Engineer: Which sequences are we starting from?

Analyst: The target is septicolysin from Prevotella, possibly just one domain of it, and the binder is a 65-residue minibinder.

Target: MSPSALKQLTDKHRKNLRHNNVASGNGTQQRCDTDKNNRDMKLAEALSIRKDLTKKIEIIKSRLISNVRLQEGDEPSEQPAELFKELDSCLVQLESLIARINKTNMHTKADGRTLTEMMAEKEVLTKRIAIIADVADKANETQDRYSRSEIKMVTTIDVKALNKQMDKLSERLRKLDISIQGLNFLTDLED
Starting binder: MTEEEAVKEFERLARLNLEAVADGSPEADKYMRALLKLANEQKGKIGEEAYKKVLEEFVELYKNQ

Co-folded model of the target and the binder:
Amino acid sequence: MSPSALKQLTDKHRKNLRHNNVASGNGTQQRCDTDKNNRDMKLAEALSIRKDLTKKIEIIKSRLISNVRLQEGDEPSEQPAELFKELDSCLVQLESLIARINKTNMHTKADGRTLTEMMAEKEVLTKRIAIIADVADKANETQDRYSRSEIKMVTTIDVKALNKQMDKLSERLRKLDISIQGLNFLTDLED
Amino acid sequence: MTEEEAVKEFERLARLNLEAVADGSPEADKYMRALLKLANEQKGKIGEEAYKKVLEEFVELYKNQ
């Protein structure tokens, strides 16, 4: 990202704060200046909030399960109706956040690729490296010492070439992941 | 915190994030969250030039890695 693009993002953020804080002096209604400004949220922050919401939802589920059946005469430590209300709020937020993250990923480009495409490459590179590592581990497996047969096991692939390929793919994955992290931090979450 | 302290802390966290990303460590998420928290906490508290410097340091660190 060029220094000019970074400056524009910084200036846009500052202007958005001023615009959102200006109260209308002419109307009989005033906008609430305390609204959270999700337009200033970075994509990295949105991804973290999505993870946090997912964890919170699992915790609320566990709290609901703990409170839906009690010993006769006991009261719930937490009312299930309130837990369901909290759950619904989290699910609504999560749905909106998922949609906004996906939209932002599709519209963010670096070097002719969308962030969606970069994340797909990361996923596939991770899988390919894991497969190669497992294959390399099998190829390096020592012969079972309890075997009484004279059958020798042989390697059918070039393990040295495989390890070299794994090193190259790992470097590519590292550089890709660093690029994604940078974009996540610098990119504003879209509405 | 002072502007100097903020820039220094930001650089420390960014380097930790970069190391964690390079290692494939789940700690990368922890350090990114810390970076975002620091940036948000310092917005409006430090001068606009210092805030811009924090963002520029992030870009430089990640481009030069």

Engineer: Which part of the target matters here?

Analyst: A mostly helical surface. Leu6, Leu9, Thr10, His13 and Arg14 lie on one stretch, Lys42, Ala44, Glu45, Lys51 and Asp52 on another, and Asp177, Ile178, Gln181, Leu183, Phe185 and Leu186 on a third. It mixes greasy side chains with charges of both signs. "Better" and "worse" here rest on computed interface predictions, not measured affinities, and the structures are computed too. Whether any variant really binds is unknown.

Engineer: What does the starting binder touch?

Analyst: The model doesn't settle on a dependable pose, so I can't assign contacts to its residues. It is our first template.

Engineer: The first variant has two swaps, Leu36 to Asn in helix 2 and Phe58 to Met in helix 3. What happens?

Analyst: Neither old residue has a contact we can trust. The pair is predicted to impair binding, so the template stays. No reliable pose appears for the new residues either. Asn is polar where Leu is greasy, which may cost packing, but the two swaps can't be separated.

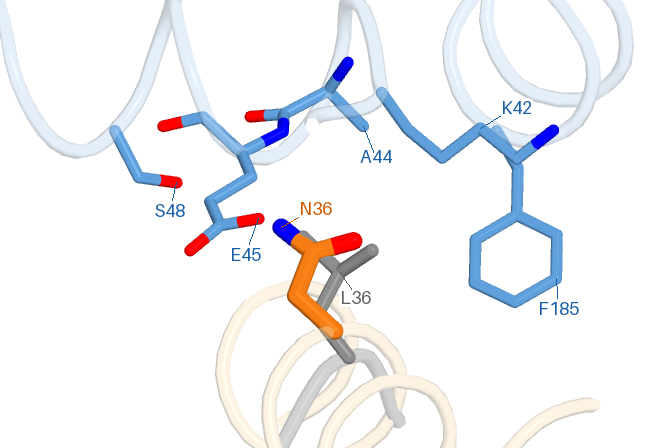
Close-up of Leu36 to Asn with target residues Lys42, Ala44, Glu45, Ser48 and Phe185; the old side chain is gray, the new one orange and the target blue. Throughout, dashed lines are the polar contacts of just the one model drawn; a bond that most other predictions lack is treated as absent in the text.

Engineer: Next, Val21 to Asn in helix 1 with Leu35 to Ile in helix 2?

Analyst: The template's contacts at both positions are undefined. Binding is predicted to be impaired, and the template is kept. The variant has no dependable pose. Asn gives up Val's greasy surface, a possible cost, while Leu to Ile only changes shape.

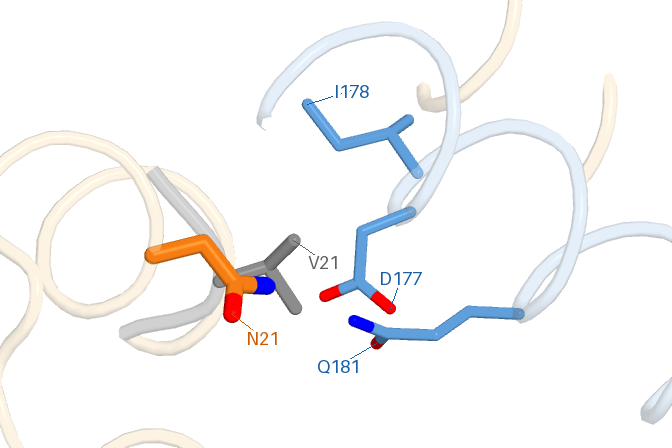
Close-up of Val21 to Asn with target residues Asp177, Ile178 and Gln181.

Engineer: What if Leu35 to Ile comes with Glu56 to Trp in helix 3 instead?

Analyst: Here too, the old residues have no contacts to report. This variant is predicted to impair binding, and we return to the template. With no trustworthy new pose, the contacts don't explain why. Trp swaps a charge for a large aromatic ring, which may simply fit badly.

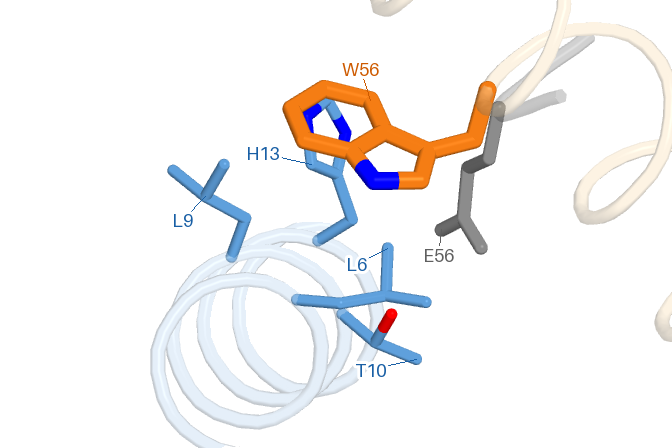
Close-up of Glu56 to Trp, with the old binder laid onto the new pose and target residues Leu6, Leu9, Thr10 and His13.

Engineer: Now a single swap, Arg33 to Tyr in helix 2?

Analyst: We can't say what Arg33 touches in the template. On its own, the swap is predicted to impair binding, so Arg33 stays. Tyr33 gains no dependable contact. Tyr lacks Arg's positive charge, which could matter near the target's acidic residues.

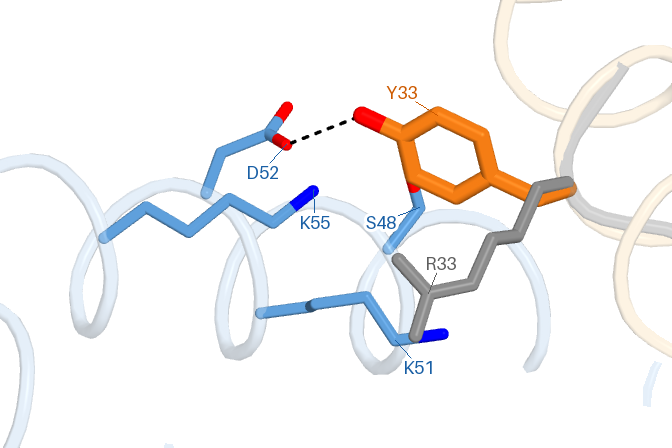
Close-up of Arg33 to Tyr, with the old binder laid onto the new pose and target residues Ser48, Lys51, Asp52 and Lys55.

Engineer: Then Leu35 to Tyr plus Phe58 to Arg?

Analyst: Both old side chains are greasy, with partners unknown. The prediction is impaired binding, and neither swap is carried forward. The new pose is unreliable as well. Arg brings a charge where Phe had none, a plausible penalty on a greasy surface, though Tyr35 may share the blame.

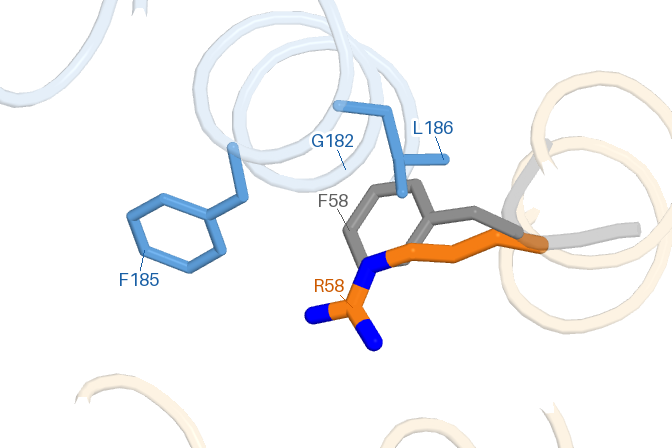
Close-up of Phe58 to Arg, with the old binder laid onto the new pose and target residues Gly182, Phe185 and Leu186.

Engineer: How about two acids, Ala22 to Glu in helix 1 and Lys43 to Glu in helix 2?

Analyst: Neither Ala22 nor Lys43 has an assignable contact. Together the swaps are predicted to impair binding; the template holds. No confident contact forms. The pair makes the binder considerably more negative, which may disturb its charge balance, but that is a guess.

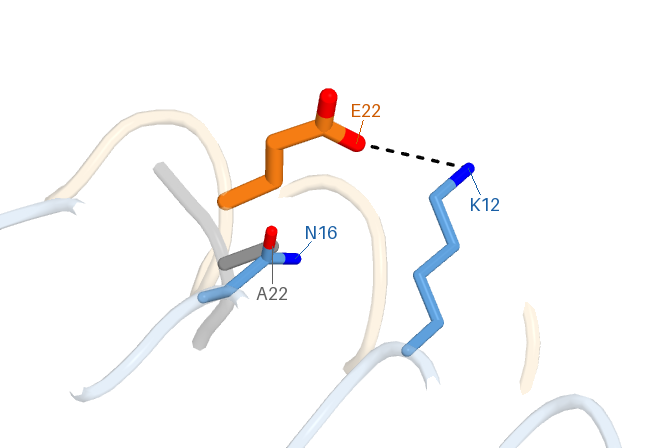
Close-up of Ala22 to Glu, with the old binder laid onto the new pose and target residues Lys12 and Asn16.

Engineer: And Phe10 to Ser with Val21 to Ala, both in helix 1?

Analyst: The model leaves the old contacts open. It predicts that this variant impairs binding, so both swaps are dropped. Nothing reliable replaces them. Both remove greasy bulk, which could weaken packing within the binder or against the target.

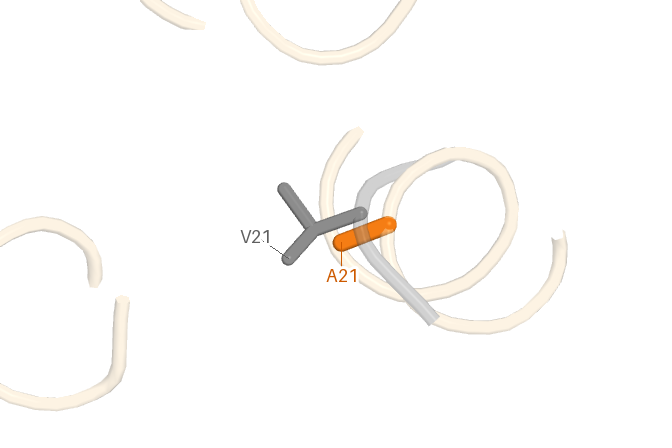
Close-up of Val21 to Ala, with the old binder laid onto the new pose and no target residue close enough to be drawn.

Engineer: Leu35 to His, together with Glu48 to Val in helix 3?

Analyst: What Leu35 and Glu48 touch is unresolved. Binding is predicted to be impaired, and the template is unchanged. The new residues have no dependable partners. His is more polar than Leu, and Val lacks Glu's negative charge; either loss could contribute.

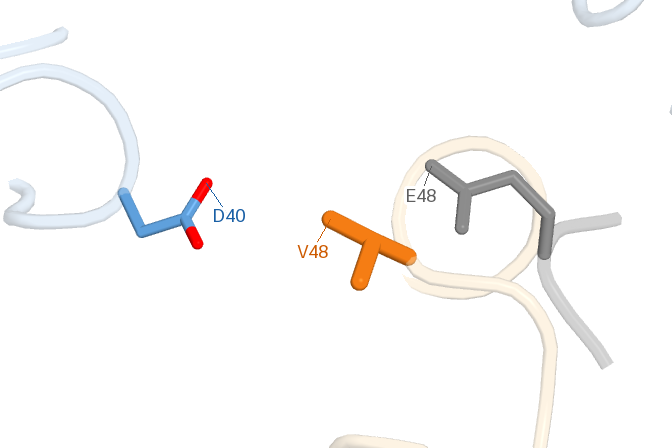
Close-up of Glu48 to Val, with the old binder laid onto the new pose and target residue Asp40.

Engineer: Leu36 to Ala and Lys43 to Met, both in helix 2?

Analyst: There are no firm contacts to start from. The variant is predicted to impair binding and is set aside. It shows no reliable pose. Ala offers much less greasy surface than Leu, a likely handicap, but Met43 changes at the same time.

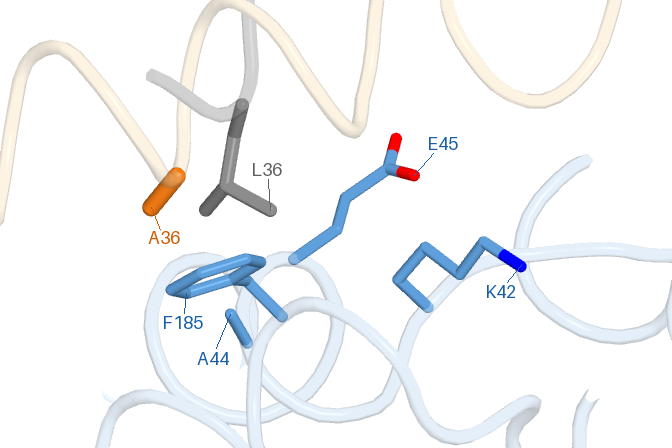
Close-up of Leu36 to Ala with target residues Lys42, Ala44, Glu45 and Phe185.

Engineer: Val21 to Ala with Leu55 to Met in helix 3?

Analyst: Both old residues lack defined partners. This pair, too, is predicted to impair binding, leaving the template in place. The new contacts are equally uncertain. Ala is smaller than Val, so lost packing is possible; Met stays greasy but is more flexible than Leu.

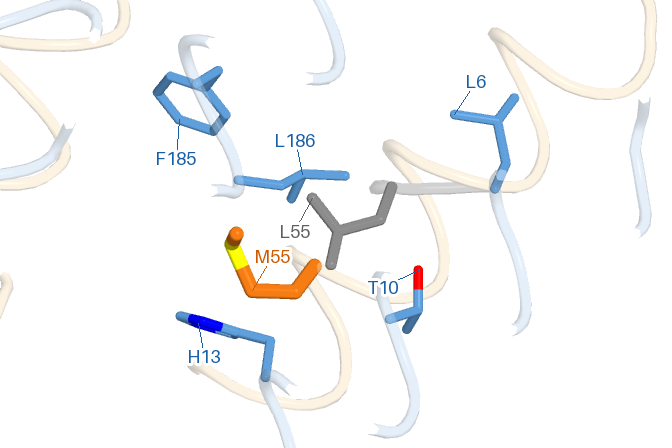
Close-up of Leu55 to Met with target residues Leu6, Thr10, His13, Phe185 and Leu186.

Engineer: One swap alone: Asn17 to Leu in helix 1?

Analyst: Asn17 has no known contact. The swap is predicted to impair binding, so Asn17 remains. Leu17 has no dependable contact either, so the model doesn't explain the result. It does show that extra greasy surface isn't automatically rewarded.

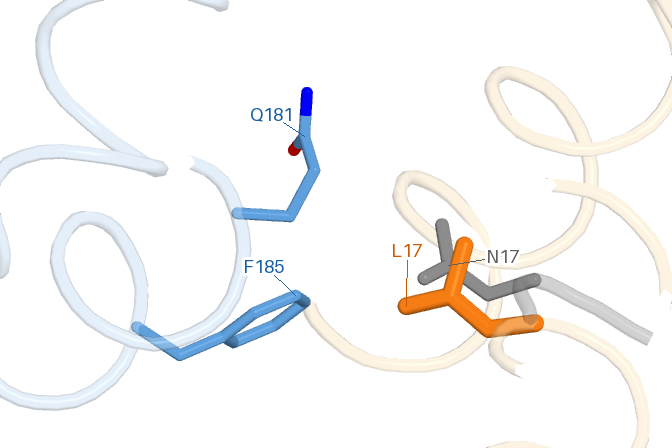
Close-up of Asn17 to Leu with target residues Gln181 and Phe185.

Engineer: Another single swap, Ala39 to Tyr in helix 2?

Analyst: Ala39 starts without an assignable contact. The swap is predicted to improve binding by a large margin, and it becomes the new template. Tyr39 now rests against the target's Lys42 and Phe185. A likely reason is that its aromatic ring offers far more surface than Ala's small side chain.

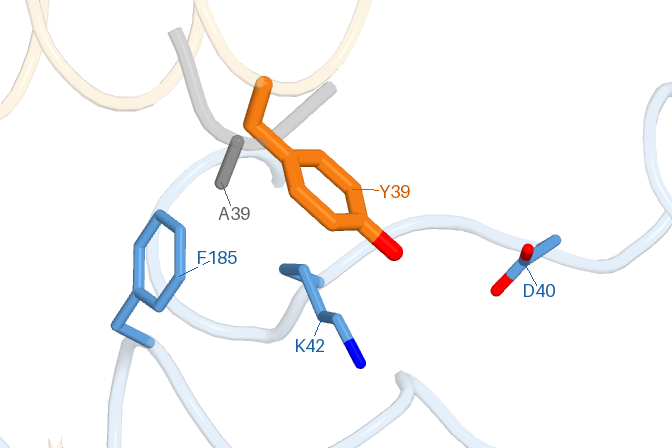
Close-up of Ala39 to Tyr, with the old binder laid onto the new pose and target residues Asp40, Lys42 and Phe185.

Engineer: On that template, Phe58 to Ile and Lys63 to Met, both in helix 3?

Analyst: Phe58 has no lasting target contact. Lys63 only grazes the target's Asp111, Arg174, Lys175, Ile178 and Ser179. The pair is predicted to improve binding, and both swaps are carried forward. Ile58 now packs against Phe185 and Leu186, and Met63 against Ser179 and Leu183. The binder also shifts: Ile46's backbone hydrogen-bonds to His13, Tyr51 packs against His13, and Glu48 trades a salt bridge with Lys42 for one with Arg14. Asn40 loses its hydrogen bond to Glu45. Greasy side chains suit these new neighbors, but the gain belongs to the pair.

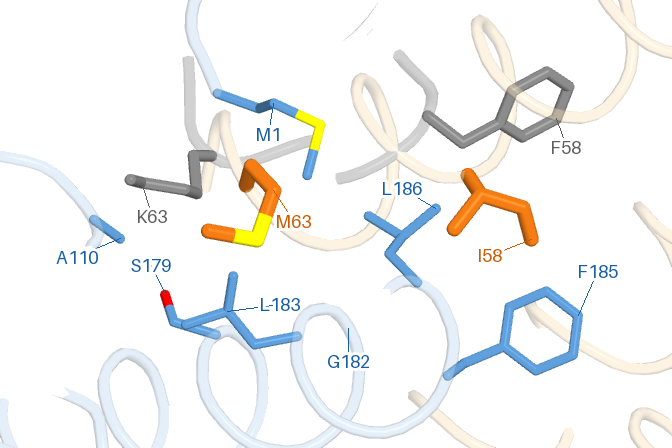
Close-up of Lys63 to Met and Phe58 to Ile with target residues Met1, Ala110, Ser179, Gly182, Leu183, Phe185 and Leu186.

Engineer: Then Glu19 to Gln in helix 1 and Asn40 to Lys in helix 2?

Analyst: Glu19 makes no steady contact, and Asn40 sits only at the edge of the target's Glu45. The variant is predicted to impair binding, so the template stands. Yet Lys40 does form a salt bridge with Glu45, Val59 gains packing on Leu6, and Met63 gains it on Met1. Against that, Ile46's backbone loses its hydrogen bond to His13, and Leu55 loses its packing on Leu6 and Leu9. Those losses may outweigh the gains.

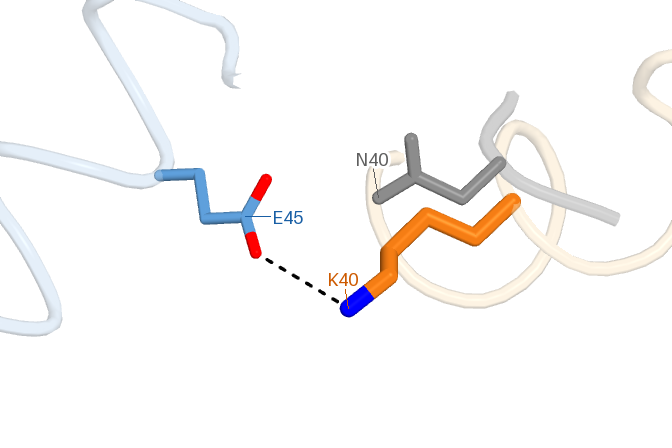
Close-up of Asn40 to Lys with target residue Glu45.

Engineer: And Leu18 to Met in helix 1 with Glu56 to Ala in helix 3?

Analyst: Leu18 packs against the target's Ile178, while Glu56 makes only marginal contact with Leu6. Together the swaps are predicted to improve binding, and they join the template. Met18 keeps the Ile178 contact, and Ala56 has no steady one. So little changes that the contacts don't explain the gain, nor can it be assigned to either swap.

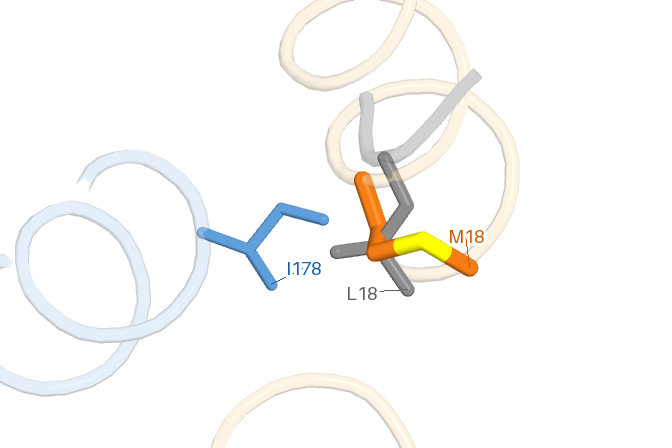
Close-up of Leu18 to Met with target residue Ile178.

Engineer: Which design is best overall?

Analyst: This last template, carrying Met18, Tyr39, Ala56, Ile58 and Met63. It is predicted to bind far better than the starting binder, with a confident modelled interface.

Final binder: MTEEEAVKEFERLARLNMEAVADGSPEADKYMRALLKLYNEQKGKIGEEAYKKVLAEIVELYMNQ

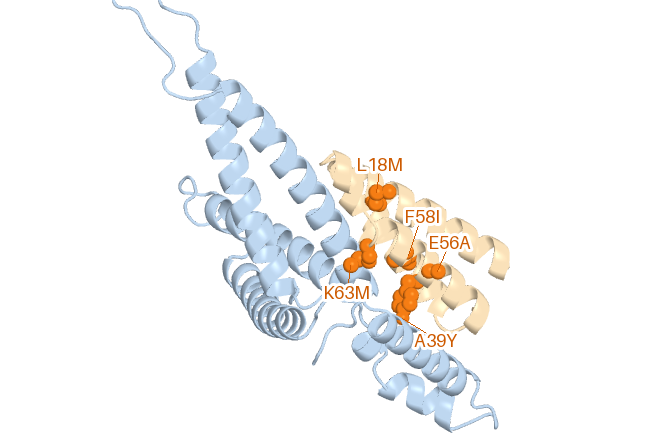
The whole final complex, with the target pale blue, the binder pale orange and the side chains that differ from the start shown as orange spheres.

Engineer: So what does this target want from a binder?

Analyst: First, the predictions favor greasy or aromatic side chains around the target's Phe185. Binder residues Met32, Leu35, Leu36, Tyr39 and Ile58 all pack there. Tyr39 has the clearest support, because it was tested alone. Asn or Ala at 36, and Ile, Tyr or His at 35, all appear in losing pairs, so keeping Leu at both is sensible but not proven.

Second, they favor greasy contact along the neighboring helix: Met18, Val21 and Tyr62 against Ile178, and Met63 against Ser179 and Leu183. Val21 looks worth keeping, since Asn and Ala both lose there, though always with a companion swap. In helix 3, Leu55 packs against the target's Leu6, Leu9 and Thr10.

Third, match charges at the rim. In the final model, the binder's Asp29 pairs with Lys51, Arg33 with Asp52, and Glu48 with Arg14. Replacing Arg33 with Tyr loses even as a single swap.

What should be avoided? Probably polar or shortened side chains at 21 and 36, and a charge at 58, where Arg sits in a losing pair. Don't add greasy bulk everywhere, as Asn17 to Leu shows, and don't chase one salt bridge at the expense of the rest: Lys40 gains one in a variant that still loses.